# Side-chain substitutions in a minibinder against Sphingomonas TonB

The target is the energy transducer TonB from Sphingomonas, possibly a single domain of the protein.

Target sequence: MPRLVSGRIKGSDIPEFVLDTGFRGVVGVRYRVETNGRVTGCTIARSSGSALMDQATCRAIEKRFRYDPWRDAAGKPVRSTVLRDQQWDIDPPAVDR

Starting binder sequence: DEIVLLGKPKPLARGFVRFEFLYEGEEFVAEILEEKKKVYFALKRASKENWLLFKTKKSPNFSFDEGLRIIAAKIDEKFDEDGDYDPYDENFFD

The two are predicted to dock like this:
Amino acid sequence: MPRLVSGRIKGSDIPEFVLDTGFRGVVGVRYRVETNGRVTGCTIARSSGSALMDQATCRAIEKRFRYDPWRDAAGKPVRSTVLRDQQWDIDPPAVDR
Amino acid sequence: DEIVLLGKPKPLARGFVRFEFLYEGEEFVAEILEEKKKVYFALKRASKENWLLFKTKKSPNFSFDEGLRIIAAKIDEKFDEDGDYDPYDENFFD
Repeated sequence: MPRLVSGRIKGSDIPEFVLDTGFRGVVGVRYRVETNGRVTGCTIARSSGSALMDQATCRAIEKRFRYDPWRDAAGKPVRSTVLRDQQWDIDPPAVDR
Repeated sequence: DEIVLLGKPKPLARGFVRFEFLYEGEEFVAEILEEKKKVYFALKRASKENWLLFKTKKSPNFSFDEGLRIIAAKIDEKFDEDGDYDPYDENFFD
């Protein structure tokens, strides 16, 4: 029910760590959307196999994502929980050859 | 003052290496990723859930032993108080 309104990770927004590694895969994350639309409490629901990659994904989402929060029947914003599969699909930079 | 490895470091996909170790009587978990110009680290006490992420410039002579020395220095810097550290102290993404 909450709607992601900005901060999607694409193109030039991709963290340097992700670009350096050329990681391809999915990190399953769970986080809270606060009543002000900020993200907190990101945890790993499905690991990529690397704590570095997992934690970097959570940190990037907490830093960048902004939501229109879920609202109750009276229209009051309420805290909610989001489960998301964060896809990383990035070619590694050309470093040799 | 010395890291004692608990078993063999475990290679993960894409060159990540995970290992556990003792340092000054405490158990830690670390991951290292060595890239061309940088080395990336994740580090935590085994008893805690929060990881400290950090990176360094890679020296031309970088080795796993140098990685361990970097980790020991980071623990001394960040964990020498009552183990309270902010996982966002390092600007991993700057």

All structures here are computed, and each effect on binding is a prediction drawn from the modelled interface, with nothing measured.

## The face around target F17 and the binder's C-terminal tail

Trial 1. According to the model, Y40K likely diminishes binding by a large margin. In the starting design, binder Y40 extends from strand 4, lies against target F17, D20 and L52, and hydrogen-bonds to D20. The lysine variant cannot be placed reliably on the target, so its contacts are unknown. Lysine might seem a natural partner for an aspartate, but a flexible, charged chain is probably a poor replacement for a ring that covers hydrophobic surface while presenting a hydroxyl. The starting sequence remains the working design.

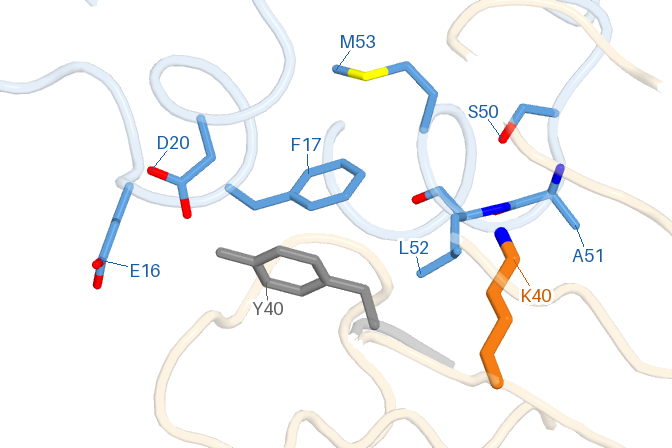
Y40K laid onto the earlier pose near target F17, D20 and L52, with the old side chain in gray, the new one in orange and target residues in blue. Dashes in these pictures mark polar contacts in a single prediction; a bond that most other predictions lack is treated as absent in the text.

Trial 2. F93L merits attention because it is predicted to improve binding. Binder F93, in the C-terminal loop, rests on target P15, A56 and R59. Leucine keeps P15 and R59 and exchanges A56 for A60, while the neighboring binder residue D94 gains a salt bridge with target K63. The smaller side chain may let the tail settle against the target helix in a way that brings these opposite charges together. F93L enters the working design.

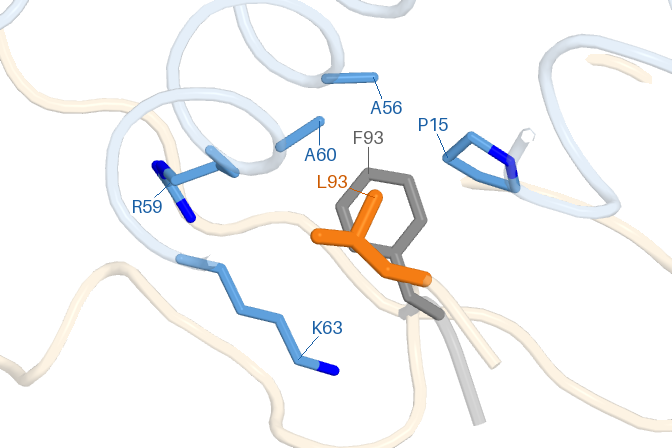
F93L with target P15, A56, R59, A60 and K63.

Trial 3. D94F is computed to be unfavorable for binding. Binder D94 gives up its salt bridge with target K63, and the phenylalanine instead lies against target P15, K63 and R64. Beside a lysine and an arginine, a complementary charge appears to be worth more than added nonpolar contact. The working design keeps D94.

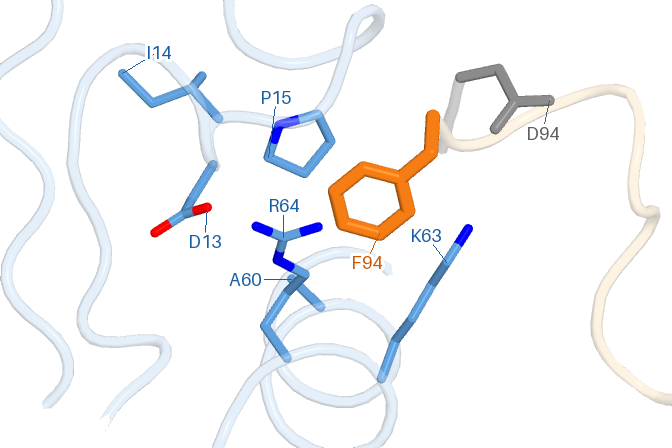
D94F with target P15, K63, R64 and their neighbors.

Trial 4. The K38H/D94N variant is predicted to bind less tightly than the working design. Binder K38, on strand 4, loses its packing and salt bridge with target E16, and the histidine only grazes target D20. At binder position 94, asparagine brushes target E16 and K63 without replacing the salt bridge.

Contacts also shift elsewhere. Binder F16 moves from target F17 to M53 and binder L33 settles on target T21, while binder R14 and E31 stop packing against target F23 and L52, respectively. The loss of charge pairing is a plausible cause of the decline, although the share of each substitution is unknown. Neither is kept.

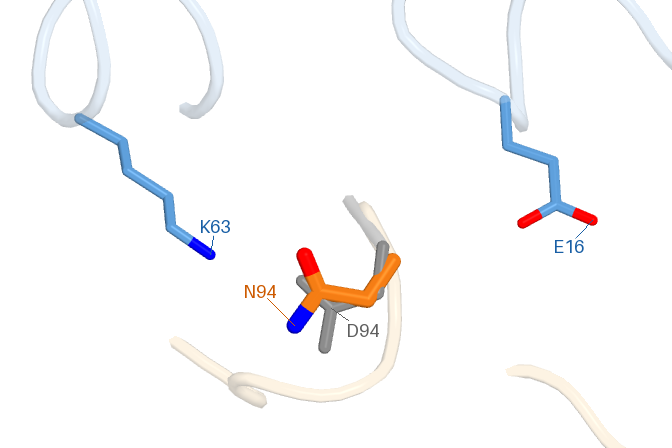
The D94N substitution with target E16 and K63.

## The binder's sheet and the helix beginning at target A51

Trial 5. With R14K/L53Q, modelled binding appears greatly diminished. In the working design, the binder loop residue R14 hydrogen-bonds to the backbone of target G22 and lies against target F23. Binder L53, on strand 5, meets target Q55 and R59. The variant has no dependable placement. Lysine retains the charge of arginine but lacks its flat guanidinium group, and glutamine puts a polar amide where leucine offered a nonpolar surface. Either could be responsible, and both are discarded.

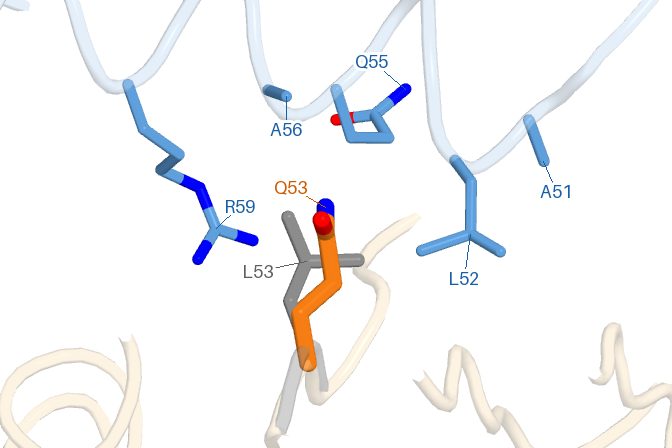
L53Q superimposed on the earlier pose, with target Q55, A56 and R59 among the residues drawn.

Trial 6. The model indicates that E31S/F92I likely weakens binding severely. Binder E31, on strand 3, packs along target S50, A51 and L52, hydrogen-bonding to S50 and to the backbone of A51 and L52. This arrangement suits a carboxylate, since the first turn of a helix exposes backbone NH groups. Binder F92, in the tail, covers target F17 and L52.

No trustworthy complex emerges for the variant. Serine is probably too short to reach the helix, and isoleucine lacks the broad face of the ring, but the trial does not separate these effects. The working design is unchanged.

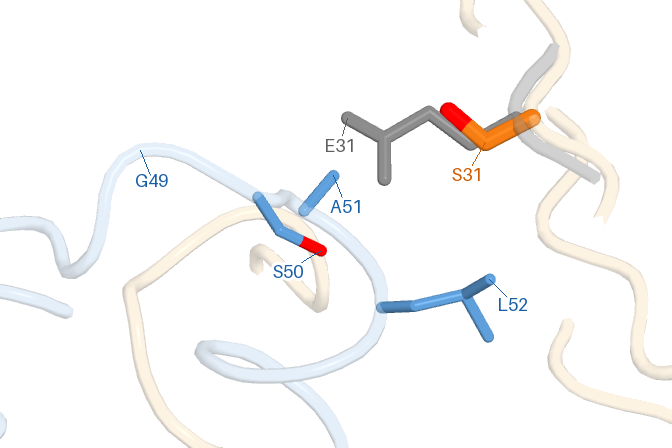
E31S overlaid on the earlier pose beside target G49, S50, A51 and L52.

Trial 7. A42I is of interest because it is predicted to impair binding heavily. Binder A42, on strand 4, sets its methyl group against target L52, and with isoleucine the model no longer finds a convincing binding mode. Although isoleucine is chemically suited to a leucine partner, space is the likely constraint. Target L52 is already surrounded by binder F16, E31, Y40 and F92, and a bulkier residue beneath it may hold the surfaces apart. A42 is retained.

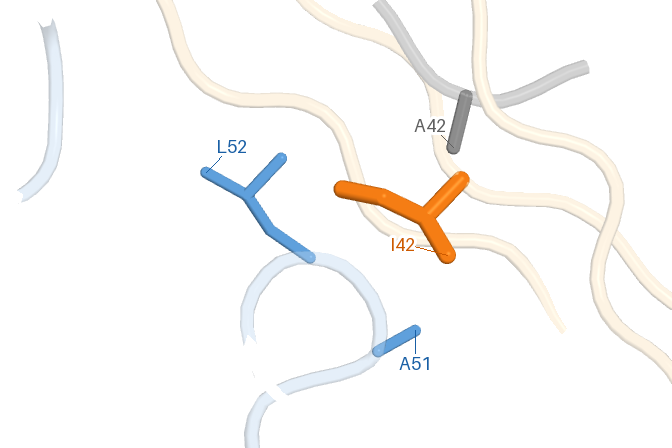
A42I with target A51 and L52.

Trial 8. I32Y/Y40M is computed to be highly unfavorable for binding. Binder I32, on strand 3, makes only marginal contact with target L52, whereas binder Y40 covers target F17 and L52 and hydrogen-bonds to D20. The position of the variant on the target is uncertain. Methionine is hydrophobic but has neither ring nor hydroxyl, so the result agrees with trial 1 in suggesting a preference for tyrosine. A tyrosine at position 32 could also disturb the binder's own packing, which prevents assigning the loss to Y40M alone. Neither substitution is adopted.

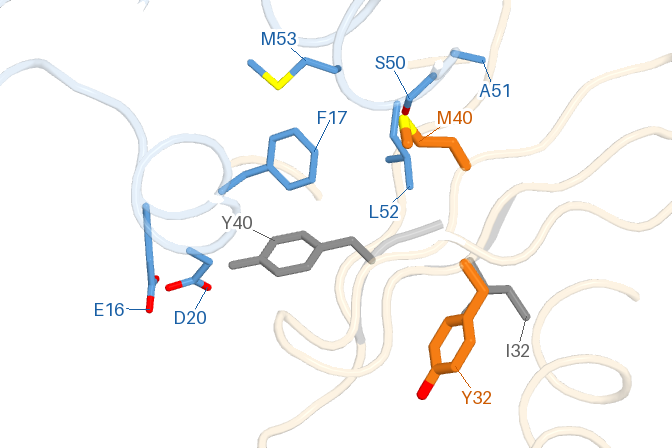
I32Y/Y40M laid onto the earlier pose, with target F17, D20, L52 and nearby residues.

## Binder loops and the strand facing target T21

Trial 9. The N61D variant is predicted to bind about as tightly as the working design. Binder position 61 lies in a loop and has no persistent contact with the target as either asparagine or aspartate. The added negative charge presumably has no partner within reach. The working design keeps N61.

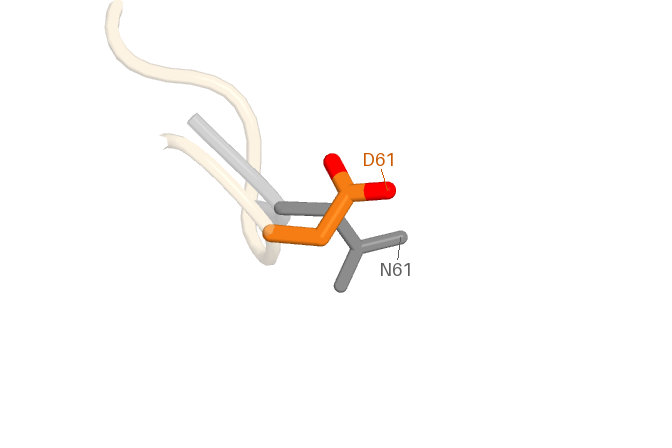
N61D, with no target residue near enough to be drawn.

Trial 10. In the presence of K8P, modelled binding appears essentially unaffected. Binder position 8 is also in a loop, and neither lysine nor proline engages the target steadily. Proline removes a charge and restricts the backbone, which this loop seems to accommodate. The substitution is not carried forward from this trial.

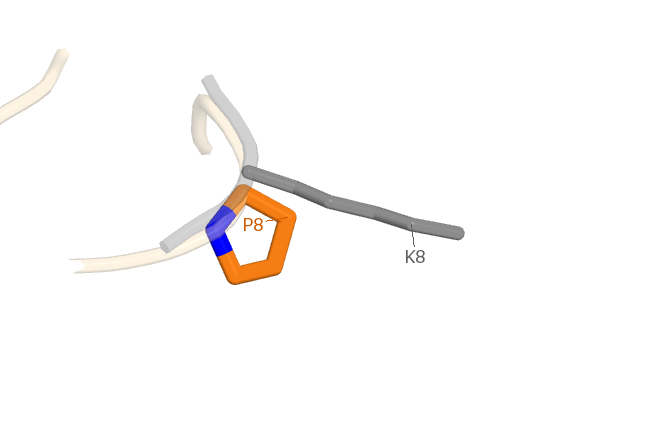
K8P, shown without target residues because none lies close by.

Trial 11. By the model's account, L33Q likely has little effect on binding. In the working design, binder L33 on strand 3 only skims target F17, T21 and L52. Glutamine lies more fully against F17 and T21. Binder E35 also gains contact with target T21 and binder L93 with target K63, while binder K38 stops packing against target E16. These rearrangements yield no clear net gain, suggesting that position 33 accepts either a nonpolar or a polar side chain of about this size. L33 stays.

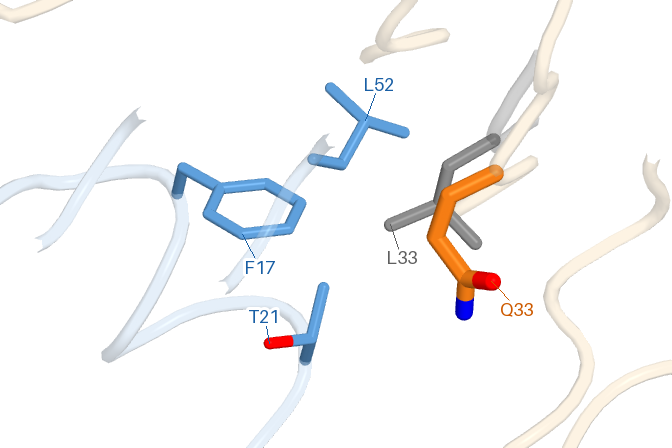
L33Q with target F17, T21 and L52.

## The hydrophobic contacts at target P15 and L52

Trial 12. A42V/L93I deserves a look because it is predicted to impair binding sharply. Before the change, binder A42 meets target L52, and binder L93 rests on target P15, R59 and A60. Afterwards, the model cannot dock the binder with any certainty. Both new residues branch at the beta carbon, placing bulk close to the backbone. Valine may crowd target L52, as inferred for isoleucine in trial 7, and that alone could account for the result. The effect of L93I therefore remains unresolved, and both are dropped.

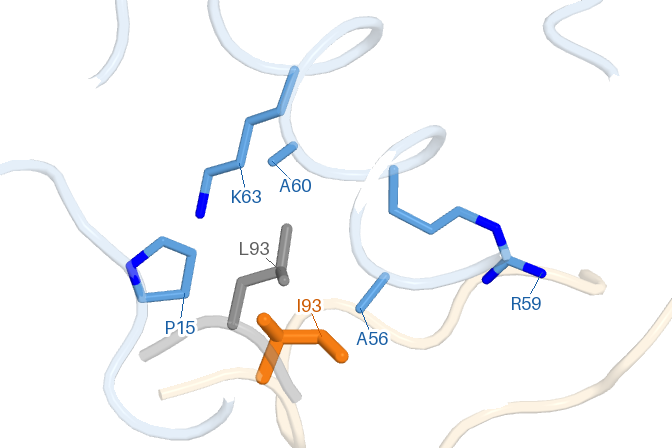
L93I placed on the earlier pose among target P15, A56, R59, A60 and K63.

Trial 13. L53Q/L93W is computed to be strongly unfavorable for binding. It replaces the binder leucines that lie against target Q55 and R59 (L53) and target P15, R59 and A60 (L93), and it yields no reliable bound arrangement. Tryptophan may be too large for a site where leucine outperforms phenylalanine. However, L53Q also occurs in trial 5, with a similarly large decline, so the polar residue at position 53 is an equally reasonable suspect. The working design retains both leucines.

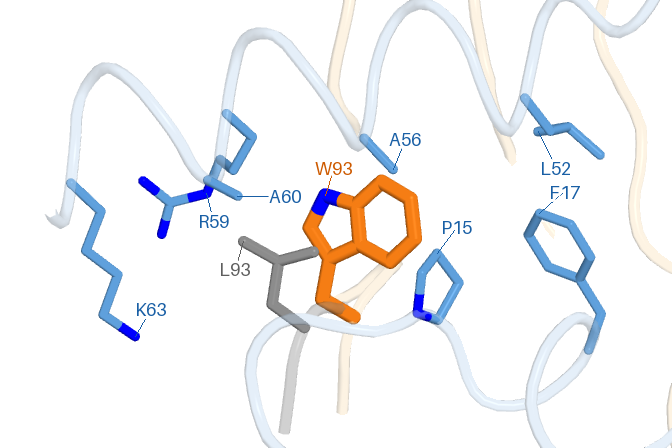
L93W with target P15, F17, L52, A56, R59, A60 and K63.

Trial 14. The F92W variant is predicted to bind less tightly than the working design. Tryptophan preserves the contacts of binder F92 with target F17 and L52 and extends to target A56. The contacts alone do not explain the decline, though the larger ring might strain the tail or fit the surface less closely. F92 is kept.

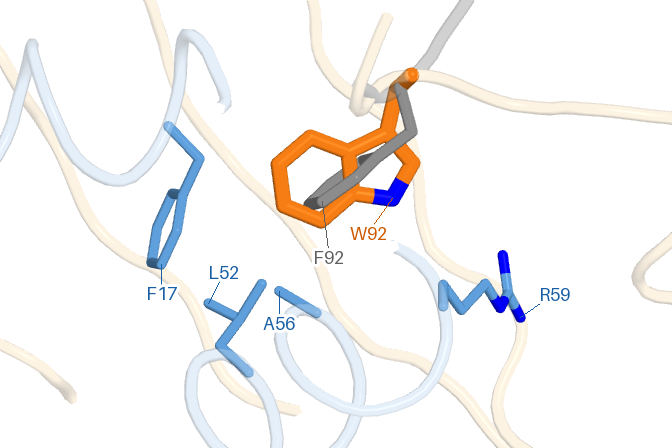
F92W with target F17, L52, A56 and R59.

## The edges at target D20 and R59

Trial 15. With K8P/E35R, modelled binding appears greatly enhanced. Binder position 8 again makes no lasting contact with the target. Binder E35, in the loop between strands 3 and 4, lies against target D20, placing like charges close together. Arginine keeps that packing and adds a hydrogen bond to the backbone of D20. Binder L33 also gains contact with target T21, while binder K38 stops packing against target E16 but keeps its salt bridge.

Because K8P alone is neutral on the same background in trial 10, E35R is the probable source of the gain, although a joint effect cannot be excluded. Relief of charge repulsion and the new hydrogen bond may both contribute. Both substitutions enter the working design.

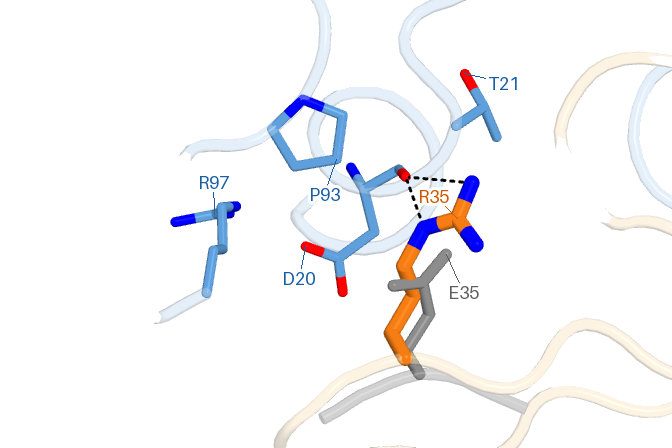
The E35R substitution with target D20, T21, P93 and R97.

Trial 16. According to the model, L53F/P87V likely diminishes binding by a wide margin. In the working design, binder L53 lies against target Q55 and R59, and the backbone of binder P87 hydrogen-bonds to R59. The variant has no well-defined position on the target. Phenylalanine may crowd the target helix, and replacing proline may loosen the loop that presents the backbone to R59. The two possibilities are not distinguished, and neither substitution is kept.

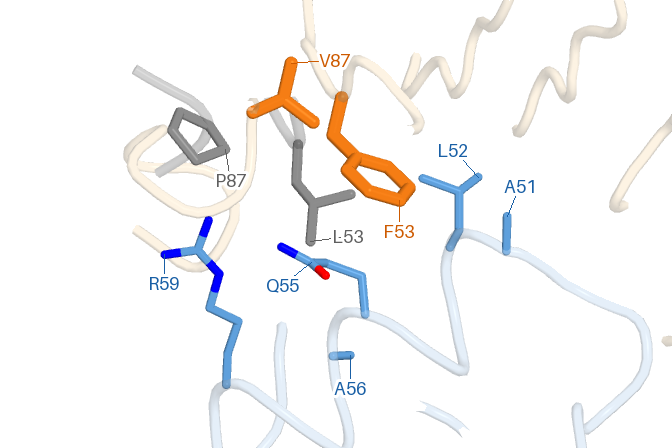
L53F/P87V with target A51, L52, Q55, A56 and R59.

## The resulting design and the target's preferences

The best design overall is the one from trial 15, carrying K8P/E35R/F93L. It has a confidently modelled interface and is predicted to bind far better than the starting design.

Final binder sequence: DEIVLLGPPKPLARGFVRFEFLYEGEEFVAEILERKKKVYFALKRASKENWLLFKTKKSPNFSFDEGLRIIAAKIDEKFDEDGDYDPYDENFLD

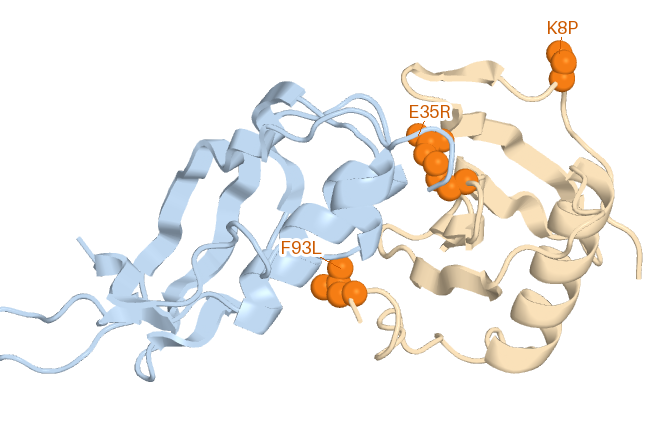
The whole final complex, with the target in pale blue, the binder in pale orange and the side chains that differ from the start as orange spheres.

The predictions favor a closely fitted hydrophobic center over target F17 and L52, formed by binder F16, Y40, A42 and F92. Position 40 appears to need an aromatic ring with a hydroxyl for target D20, and position 42 a very small side chain. Phenylalanine is preferred to tryptophan at 92, and leucine to phenylalanine at 93, where the tail meets target P15, R59 and A60.

Around this center, the predictions favor complementary polar groups: arginine at binder position 35 beside target D20, and aspartate at 94 opposite target K63. Binder K38 pairs with target E16, E31 binds the start of the target helix at A51, R14 reaches the backbone of target G22, and L53 and P87 engage target R59. These residues are prudent to keep, though they are changed only in paired substitutions and their individual importance is uncertain. Binder F16, K36, W51 and Y88 also contact the target but are untested. Binder positions 8, 33 and 61 tolerate the replacements tried.

The predictions weigh against extra bulk at binder positions 42 and 92, loss of the tyrosine at 40, an acidic residue at 35, and exchange of the salt bridge at 94 for nonpolar contact.